The target is holo-[acyl-carrier-protein] synthase from Gammaproteobacteria.

Target sequence: MIVSIGTDICSLSRIESAWRRFGDRFVERVLSAGERRAFYELAVANRAAYLCKRFAAKEALGKALGTGIGAGISWQHMEVRRRRGEAPEVVLSGEAKVRADAMGVERIHLSLSDEKDFALAFAVFESR

Starting nanobody, numbered sequentially like the target: EVQLVESGGGLVQAGGSLRLSCVASGIIFDLGGQAWYRQPPGNERDWVATIARDRTMYADSVKGRFTVSRDNAKNTLYLQMNSLEPEDTATYYCWDSFENIWGQGTLVTVSS

Here is the predicted structure of the unmutated complex.
């Protein structure tokens, strides 16, 4: 049973501007430790797109949780893992996990898509 | 460096309205969200409303009565509070998600 959904679309140019403005603080604020390791292993040309997709994904997850980022929920409570050719996997921790469990969420589905100028994320929270 | 300053609080009768403002110094904030929280006397700080880019979200207790908005040109976050009830009495704080900072608060007192 679907208990919640969230979607977000994110501009690549806005992400690049934020990254330029805030530098490593932006990366550290938005990406989990595992995601930062993957991020720094990417060719530099691909890093902005990675940030854009992860930001969109985490914003979509926050929307599905019903609060957005806030109310004790941070981007650090969310990790998106992806192997080439496979659907992204979401791992929640901290207050994000507590809230998802209280909603009865057993599965999280995440789909990511990007185009030259944008990334889109769509999250579905599923109970039994 | 970055500071948030709330204003617009005061004493108002039940059923009345107030508009709160939160002016940010420094950072223009397009991608992250900003929020209003409130702390009733003797209680914990509760989430009230969030605005992120094009979307607003509200606590159930304020839906239909409060409206959050933002003027990016003035770097200002607003909370329009209508149909105020004595239970809305609190110190109201604005919060920035990216910097994780709070303003100093503005007191709203709603008399019955």
């Amino acid at each position: 049973m679907i208990v919640s959904i969230g979607t977000d679309i994110c501009s690549l140019s806005r992400i690049e501007s934020a990254w330029r403005r805030f530098g490593d603080r932006f990366v550290e604020r938005v990406l989990s430790a595992g995601e930062r390791r993957a991020f720094y292993e990417l060719a530099v040309a691909n890093r902005a797109a990675y940030l854009c997709k992860r930001f969109a994904a985490k914003e979509a997850l926050g929307k599905a949780l019903g609060t957005g980022i806030g109310a004790g929920i941070s981007w650090q409570h969310m990790e998106v893992r992806r192997r080439r050719g496979e659907a992204p996997e979401v791992v929640l921790s901290g207050e994000a996990k507590v809230r998802a469990d209280a909603m009865g969420v057993e599965r999280i589905h995440l789909s990511l898509s990007d185009e030259k100028d944008f990334a889109l994320a769509f999250a579905v929270f599923e109970s039994r | 460096e970055v500071q948030l300053v709330e204003s617009g609080g005061g004493l108002v009768q039940a059923g009345g309205s107030l508009r709160l403002s939160c002016v940010a110094s420094g950072i223009i904030f397009d991608l992250g969200g900003q929020a209003w929280y409130r702390q009733p006397p003797g209680n914990e700080r509760d989430w009230v409303a969030t605005i992120a880019r094009d979307r607003t979200m509200y606590a159930d207790s304020v839906k239909g009565r409060f409206t959050v908005s933002r003027d990016n040109a003035k770097n200002t976050l607003y909370l329009q509070m209508n149909s105020l009830e004595p239970e809305d009495t609190a110190t109201y704080y604005c919060w920035d998600s990216f910097e994780n900072i709070w303003g100093q608060g503005t007191l709203v007192t709603v008399s019955s």

All structures and outcomes here are computed predictions, with no affinity measured.

## Round 1: L31V and E99S

The binder's L31, in CDR1, rests against target R14, I15 and F55, while E99, in CDR3, forms a salt bridge with target R25. With L31V and E99S, the design scores level with the start, which remains the incumbent. V31 meets target A18, F26 and F55, S99 only grazes R25, and binder N100 settles against target R29. The new contacts may offset the lost salt bridge.

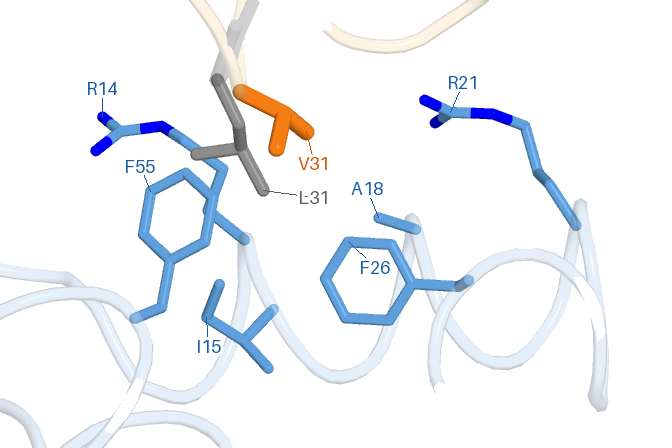
L31V near target R14, I15, A18, F26 and F55, with the old side chain gray, the new one orange and target residues blue. These views use one predicted model apiece and draw its polar contacts as dashes; only those that persist from model to model count as bonds in the text.

## Round 2: S97V

S97 in CDR3 lies against target W75, and its backbone hydrogen-bonds to target R29. S97V is predicted to impair binding severely. The variant cannot be placed reliably on the target, so the cause is uncertain, but a branched, nonpolar side chain may not suit this spot.

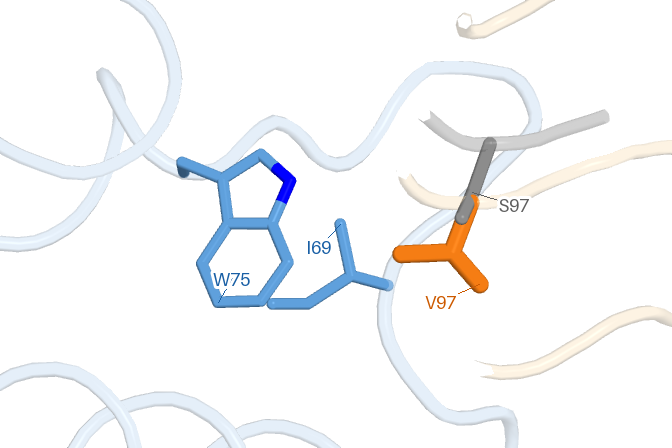
S97V beside target I69 and W75.

## Round 3: L31N and M57G

L31N changes the leucine touching target R14, I15 and F55. M57G changes a CDR2 methionine lying along the target's G66–G68 loop. The modelled interaction gets much weaker, and no dependable arrangement emerges. Both mutations remove nonpolar surface, so either could be responsible.

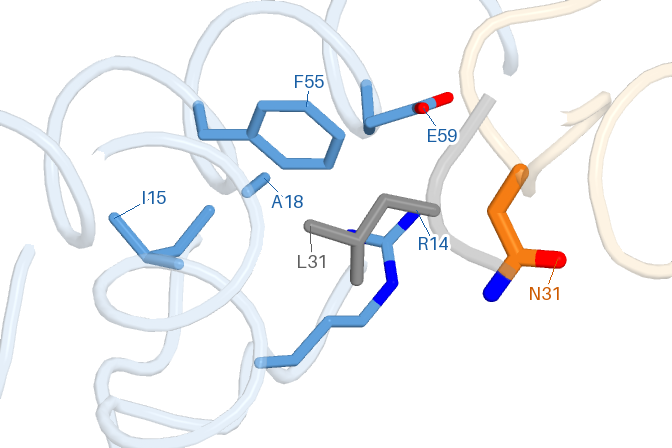
L31N with target R14, I15, A18, F55 and E59.

## Round 4: I27L and D30G

In CDR1, I27 leans on target F22 and D30 brushes target R14. I27L with D30G scores below the incumbent. The G30 backbone hydrogen-bonds to R14, but L27 hardly reaches F22. Binder F98 also loses F22, while binder I28 picks it up. Poorer packing around this ring, or extra loop flexibility from glycine, could explain the drop.

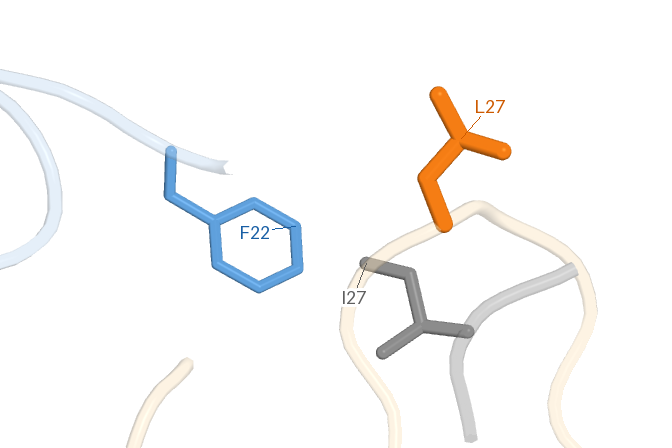
I27L next to target F22.

## Round 5: L31Y

L31Y puts an aromatic ring in place of the leucine that meets target R14, I15 and F55. The design scores far below the incumbent. Its placement is too uncertain to read contacts from, though tyrosine may be too bulky and rigid for the space between these helical residues.

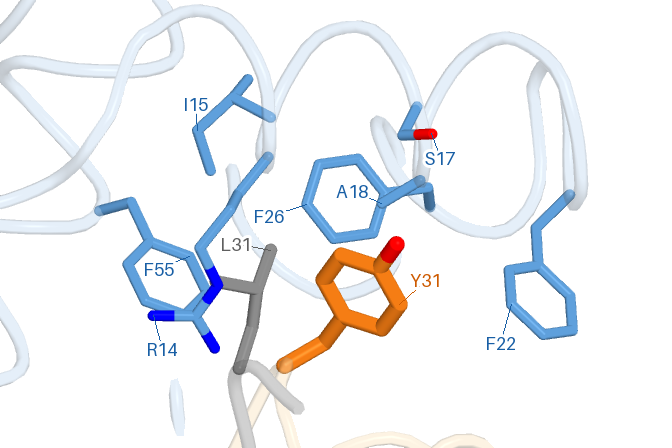
L31Y among target R14, I15, A18, F22, F26 and F55.

## Round 6: N100Y

N100 in CDR3 makes only glancing contact with target R29. N100Y is predicted to impair binding. Y100 lies against target R29 and S74 and hydrogen-bonds to S74. These added contacts do not explain the loss.

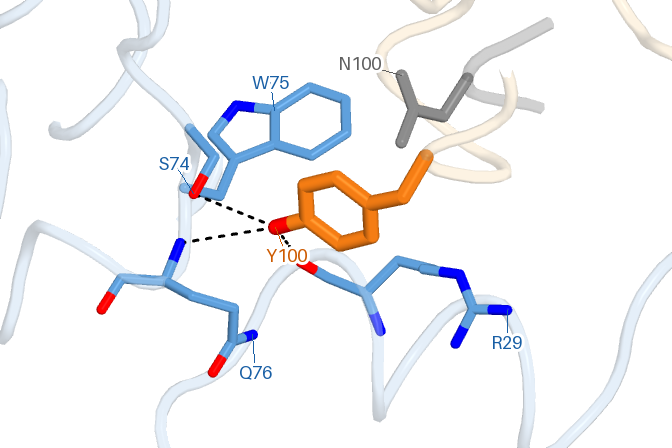
N100Y near target R29, S74, W75 and Q76.

## Round 7: D30S and L31R

D30S replaces the aspartate that skims target R14, and L31R replaces the leucine against target R14, I15 and F55. The modelled interaction weakens sharply, leaving no trustworthy pose. Together the mutations make CDR1 more positive beside an arginine-rich helix, so repulsion is a plausible cause.

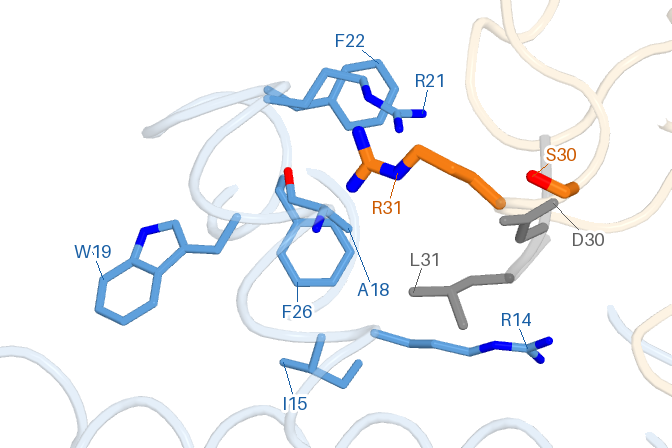
L31R and D30S, overlaid on the earlier design's pose, near target R14, I15, A18, R21 and F22.

## Round 8: R53E and S97Y

R53 in CDR2 forms a salt bridge with target D8, hydrogen-bonds to the target's I9 backbone and sits near the like charge of target K63. S97 touches target R29 and W75. R53E with S97Y scores far below the starting design, which is still the incumbent. The complex is not predicted with confidence. Glutamate might repel D8, and tyrosine might crowd W75.

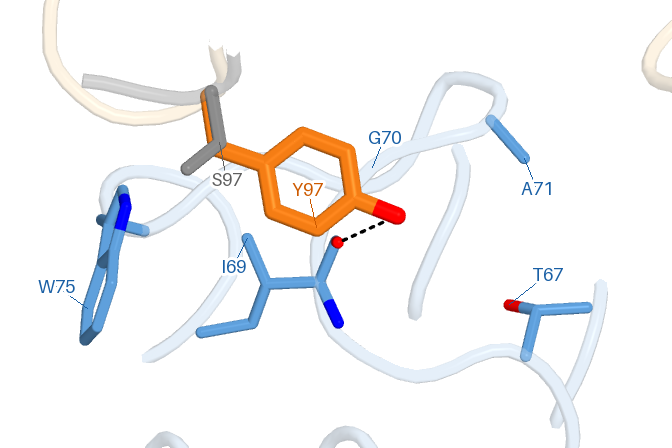
S97Y with target T67, I69, G70, A71 and W75.

## Round 9: D54Y and R55Y

In CDR2, D54 has no consistent target contact, and R55 presses against target K63, positive charge beside positive charge. D54Y with R55Y is predicted to improve binding, and this design becomes the incumbent.

Y55 lies against target K63 and G68 and hydrogen-bonds to target E59 and the I69 backbone. Y54 lightly touches target D8, I9, R14 and K63. Binder R53 gives up its D8 salt bridge and moves from near K63 to target R14, while binder M57 loses G68. Relief of repulsion and the new hydrogen bonds probably help, though neither tyrosine is tested alone.

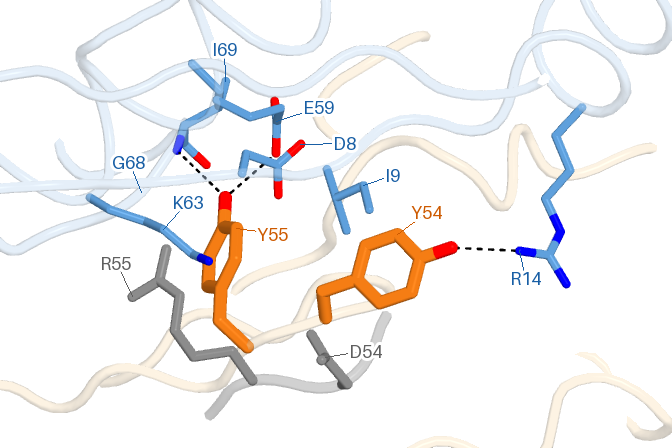
R55Y and D54Y with target D8, I9, R14, E59, K63, G68 and I69.

## Round 10: Y55W

Y55W replaces the binder tyrosine that contacts target K63 and G68 and hydrogen-bonds to E59 and I69. The modelled interaction becomes far weaker. W55 keeps K63 and hydrogen-bonds to target D8, but loses the tyrosine's other partners. CDR1 contacts also rearrange, with binder I27 leaving target R21 and F22. The site likely needs tyrosine's shape and hydroxyl, which a larger ring cannot replace.

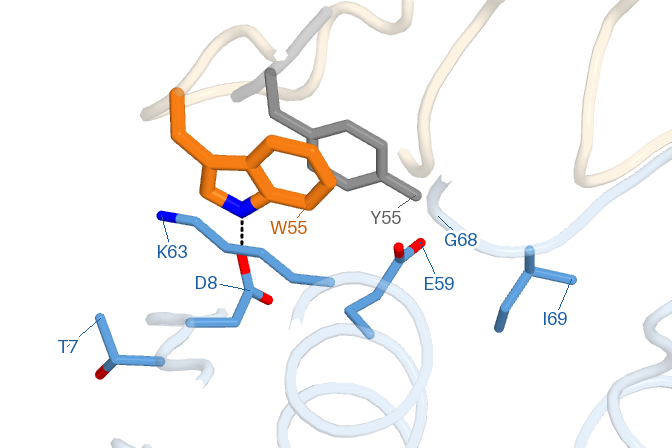
Y55W near target D8, E59, K63, G68 and I69.

## Round 11: L31M and F98L

L31 still meets target R14, I15 and F55. F98 in CDR3 lies against target F22, R25, F26 and R29, with a backbone hydrogen bond to R29. L31M with F98L scores above the incumbent and replaces it.

M31 keeps the leucine's partners and adds target A18 and F26. L98 keeps the backbone bond and sits against R29 and W75. Binder I28 now covers F22 and F26 as I27 withdraws, and the binder's D30 backbone bonds to R14. Flexible methionine and a smaller residue at 98 may let the loops share this hydrophobic patch better, but their contributions cannot be separated.

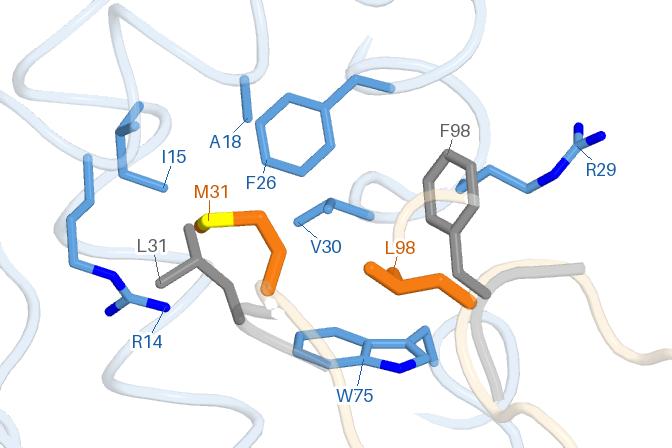
L31M and F98L with target R14, I15, A18, F26, R29, V30 and W75.

## Round 12: R53Q and L98F

Binder R53 now rests against target R14 despite their like charges, and L98 contacts target R29 and W75. R53Q with L98F is predicted to impair binding. Q53 hydrogen-bonds to R14, and F98 touches target F26, R29, V30 and W75. These contacts look favorable and offer no clear reason for the decline.

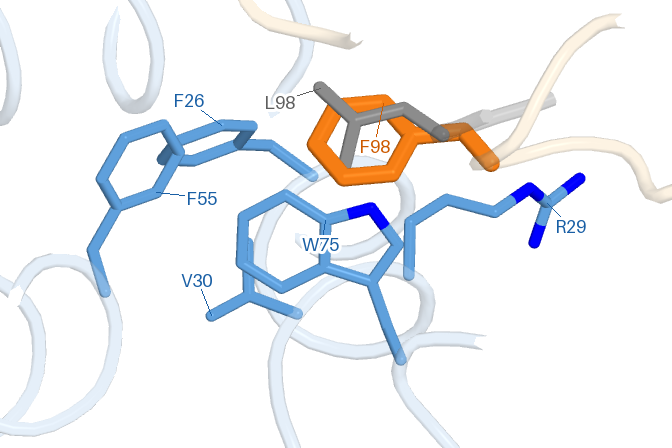
L98F among target F26, R29, V30, F55 and W75.

## Round 13: M57H and W95M

M57 touches target K63, G66 and T67, while W95 in CDR3 covers target I69 and G70. With M57H and W95M, the modelled interaction gets substantially weaker. H57 retains only T67, and M95 just skims G70. Binder S97 and L98 lose their hydrogen bonds to target W75 and R29. The glycine-rich target loop seems to need broad nonpolar cover, which both mutations reduce.

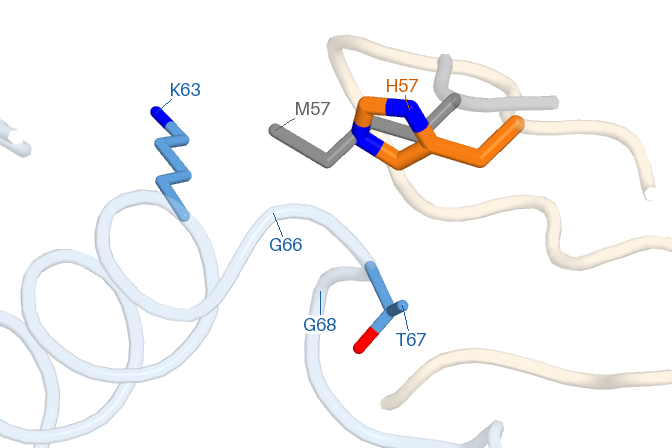
M57H beside target K63, G66, T67 and G68.

## Round 14: A52Y and R53D

In CDR2, A52 scarcely reaches target E59, and R53 lies against target R14. A52Y with R53D scores well below the incumbent. D53 forms a salt bridge with R14, and Y52 contacts E59 and hydrogen-bonds to the target's I69 backbone. However, binder Y55 loses its own bond to I69, Y54 leaves target I9 and M57 leaves K63. The new ring may displace neighbors that already serve this site.

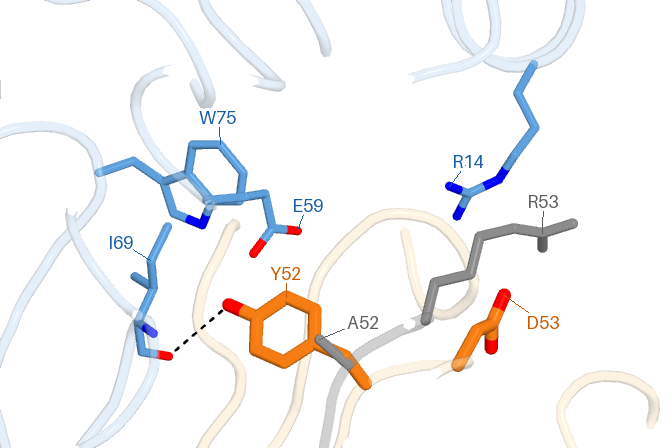
A52Y and R53D with target R14, E59, I69 and W75.

## Round 15: I28Y and E99R

Binder I28 sits against target F22 and F26, and E99 forms salt bridges with target R25 and R29. I28Y with E99R is predicted to impair binding greatly. The pose shifts, and neither new residue holds a lasting contact. Serine at 99 was tolerated alongside L31V, so repulsion from arginine may matter more than the missing salt bridges. Tyrosine may also fit poorly at 28.

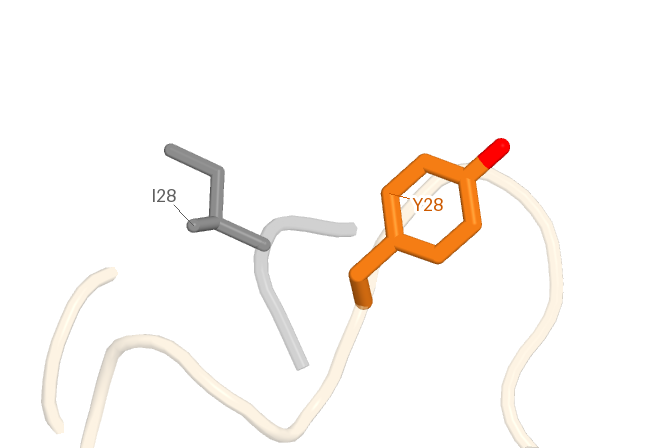
I28Y, with the old binder overlaid on the new pose and no target residue close enough to draw.

## Round 16: M57F

The binder's M57 lies along target K63, G66 and T67. With M57F, the modelled interaction gets stronger, and the mutation is kept. F57 holds those partners and adds target G68, while binder Y55 gains packing against target E59. A flat, nonpolar ring probably covers the loop's exposed backbone better than methionine does.

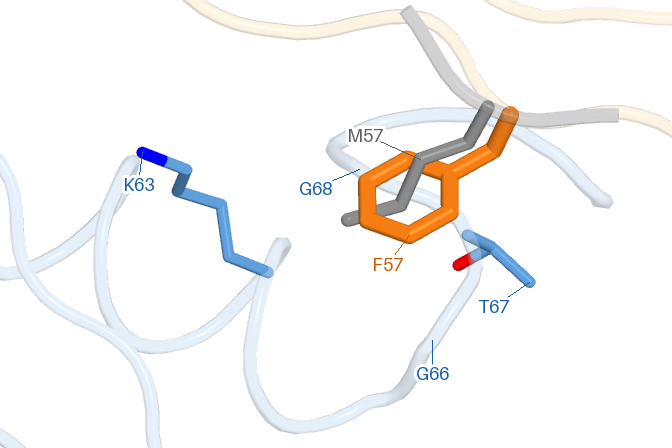
M57F with target K63, G66, T67 and G68.

## What the predictions favor

The best design carries L31M, D54Y, R55Y, M57F and F98L. It scores far above the start, and its interface is predicted with confidence.

Final sequence: EVQLVESGGGLVQAGGSLRLSCVASGIIFDMGGQAWYRQPPGNERDWVATIARYYTFYADSVKGRFTVSRDNAKNTLYLQMNSLEPEDTATYYCWDSLENIWGQGTLVTVSS

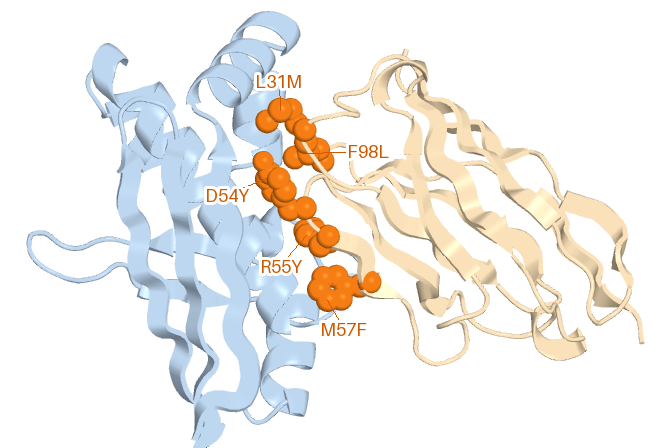
The final complex, with the target pale blue, the binder pale orange and side chains that differ from the start as orange spheres.

On the target's helical patch around I15, A18, F22, F26, V30 and F55, the predictions favor aliphatic side chains, supplied by binder I28, M31 and L98. Binder D30 and E99 complement the bordering target R21, R25 and R29 with negative charge. Position 97 appears to suit a small polar residue, with serine hydrogen-bonding to target W75.

Along the target's G66–G72 loop, they favor aromatic cover from binder F57 and W95, supported by framework Y37 and W47. Position 55 suits tyrosine, which links target E59 to the I69 backbone, while neighboring binder Y54 rests on target I9.

The clearest substitutions to avoid are tyrosine at binder positions 31 and 100, valine at 97 and tryptophan at 55, each unfavorable on its own. Paired mutations also argue, less directly, against arginine at 31 or 99, less nonpolar surface at 57 or 95, and bulk at 52. Every variant replacing binder R53 scores lower, though always with another mutation present. A new hydrogen bond or salt bridge does not ensure better predicted binding, especially when neighboring residues lose their contacts.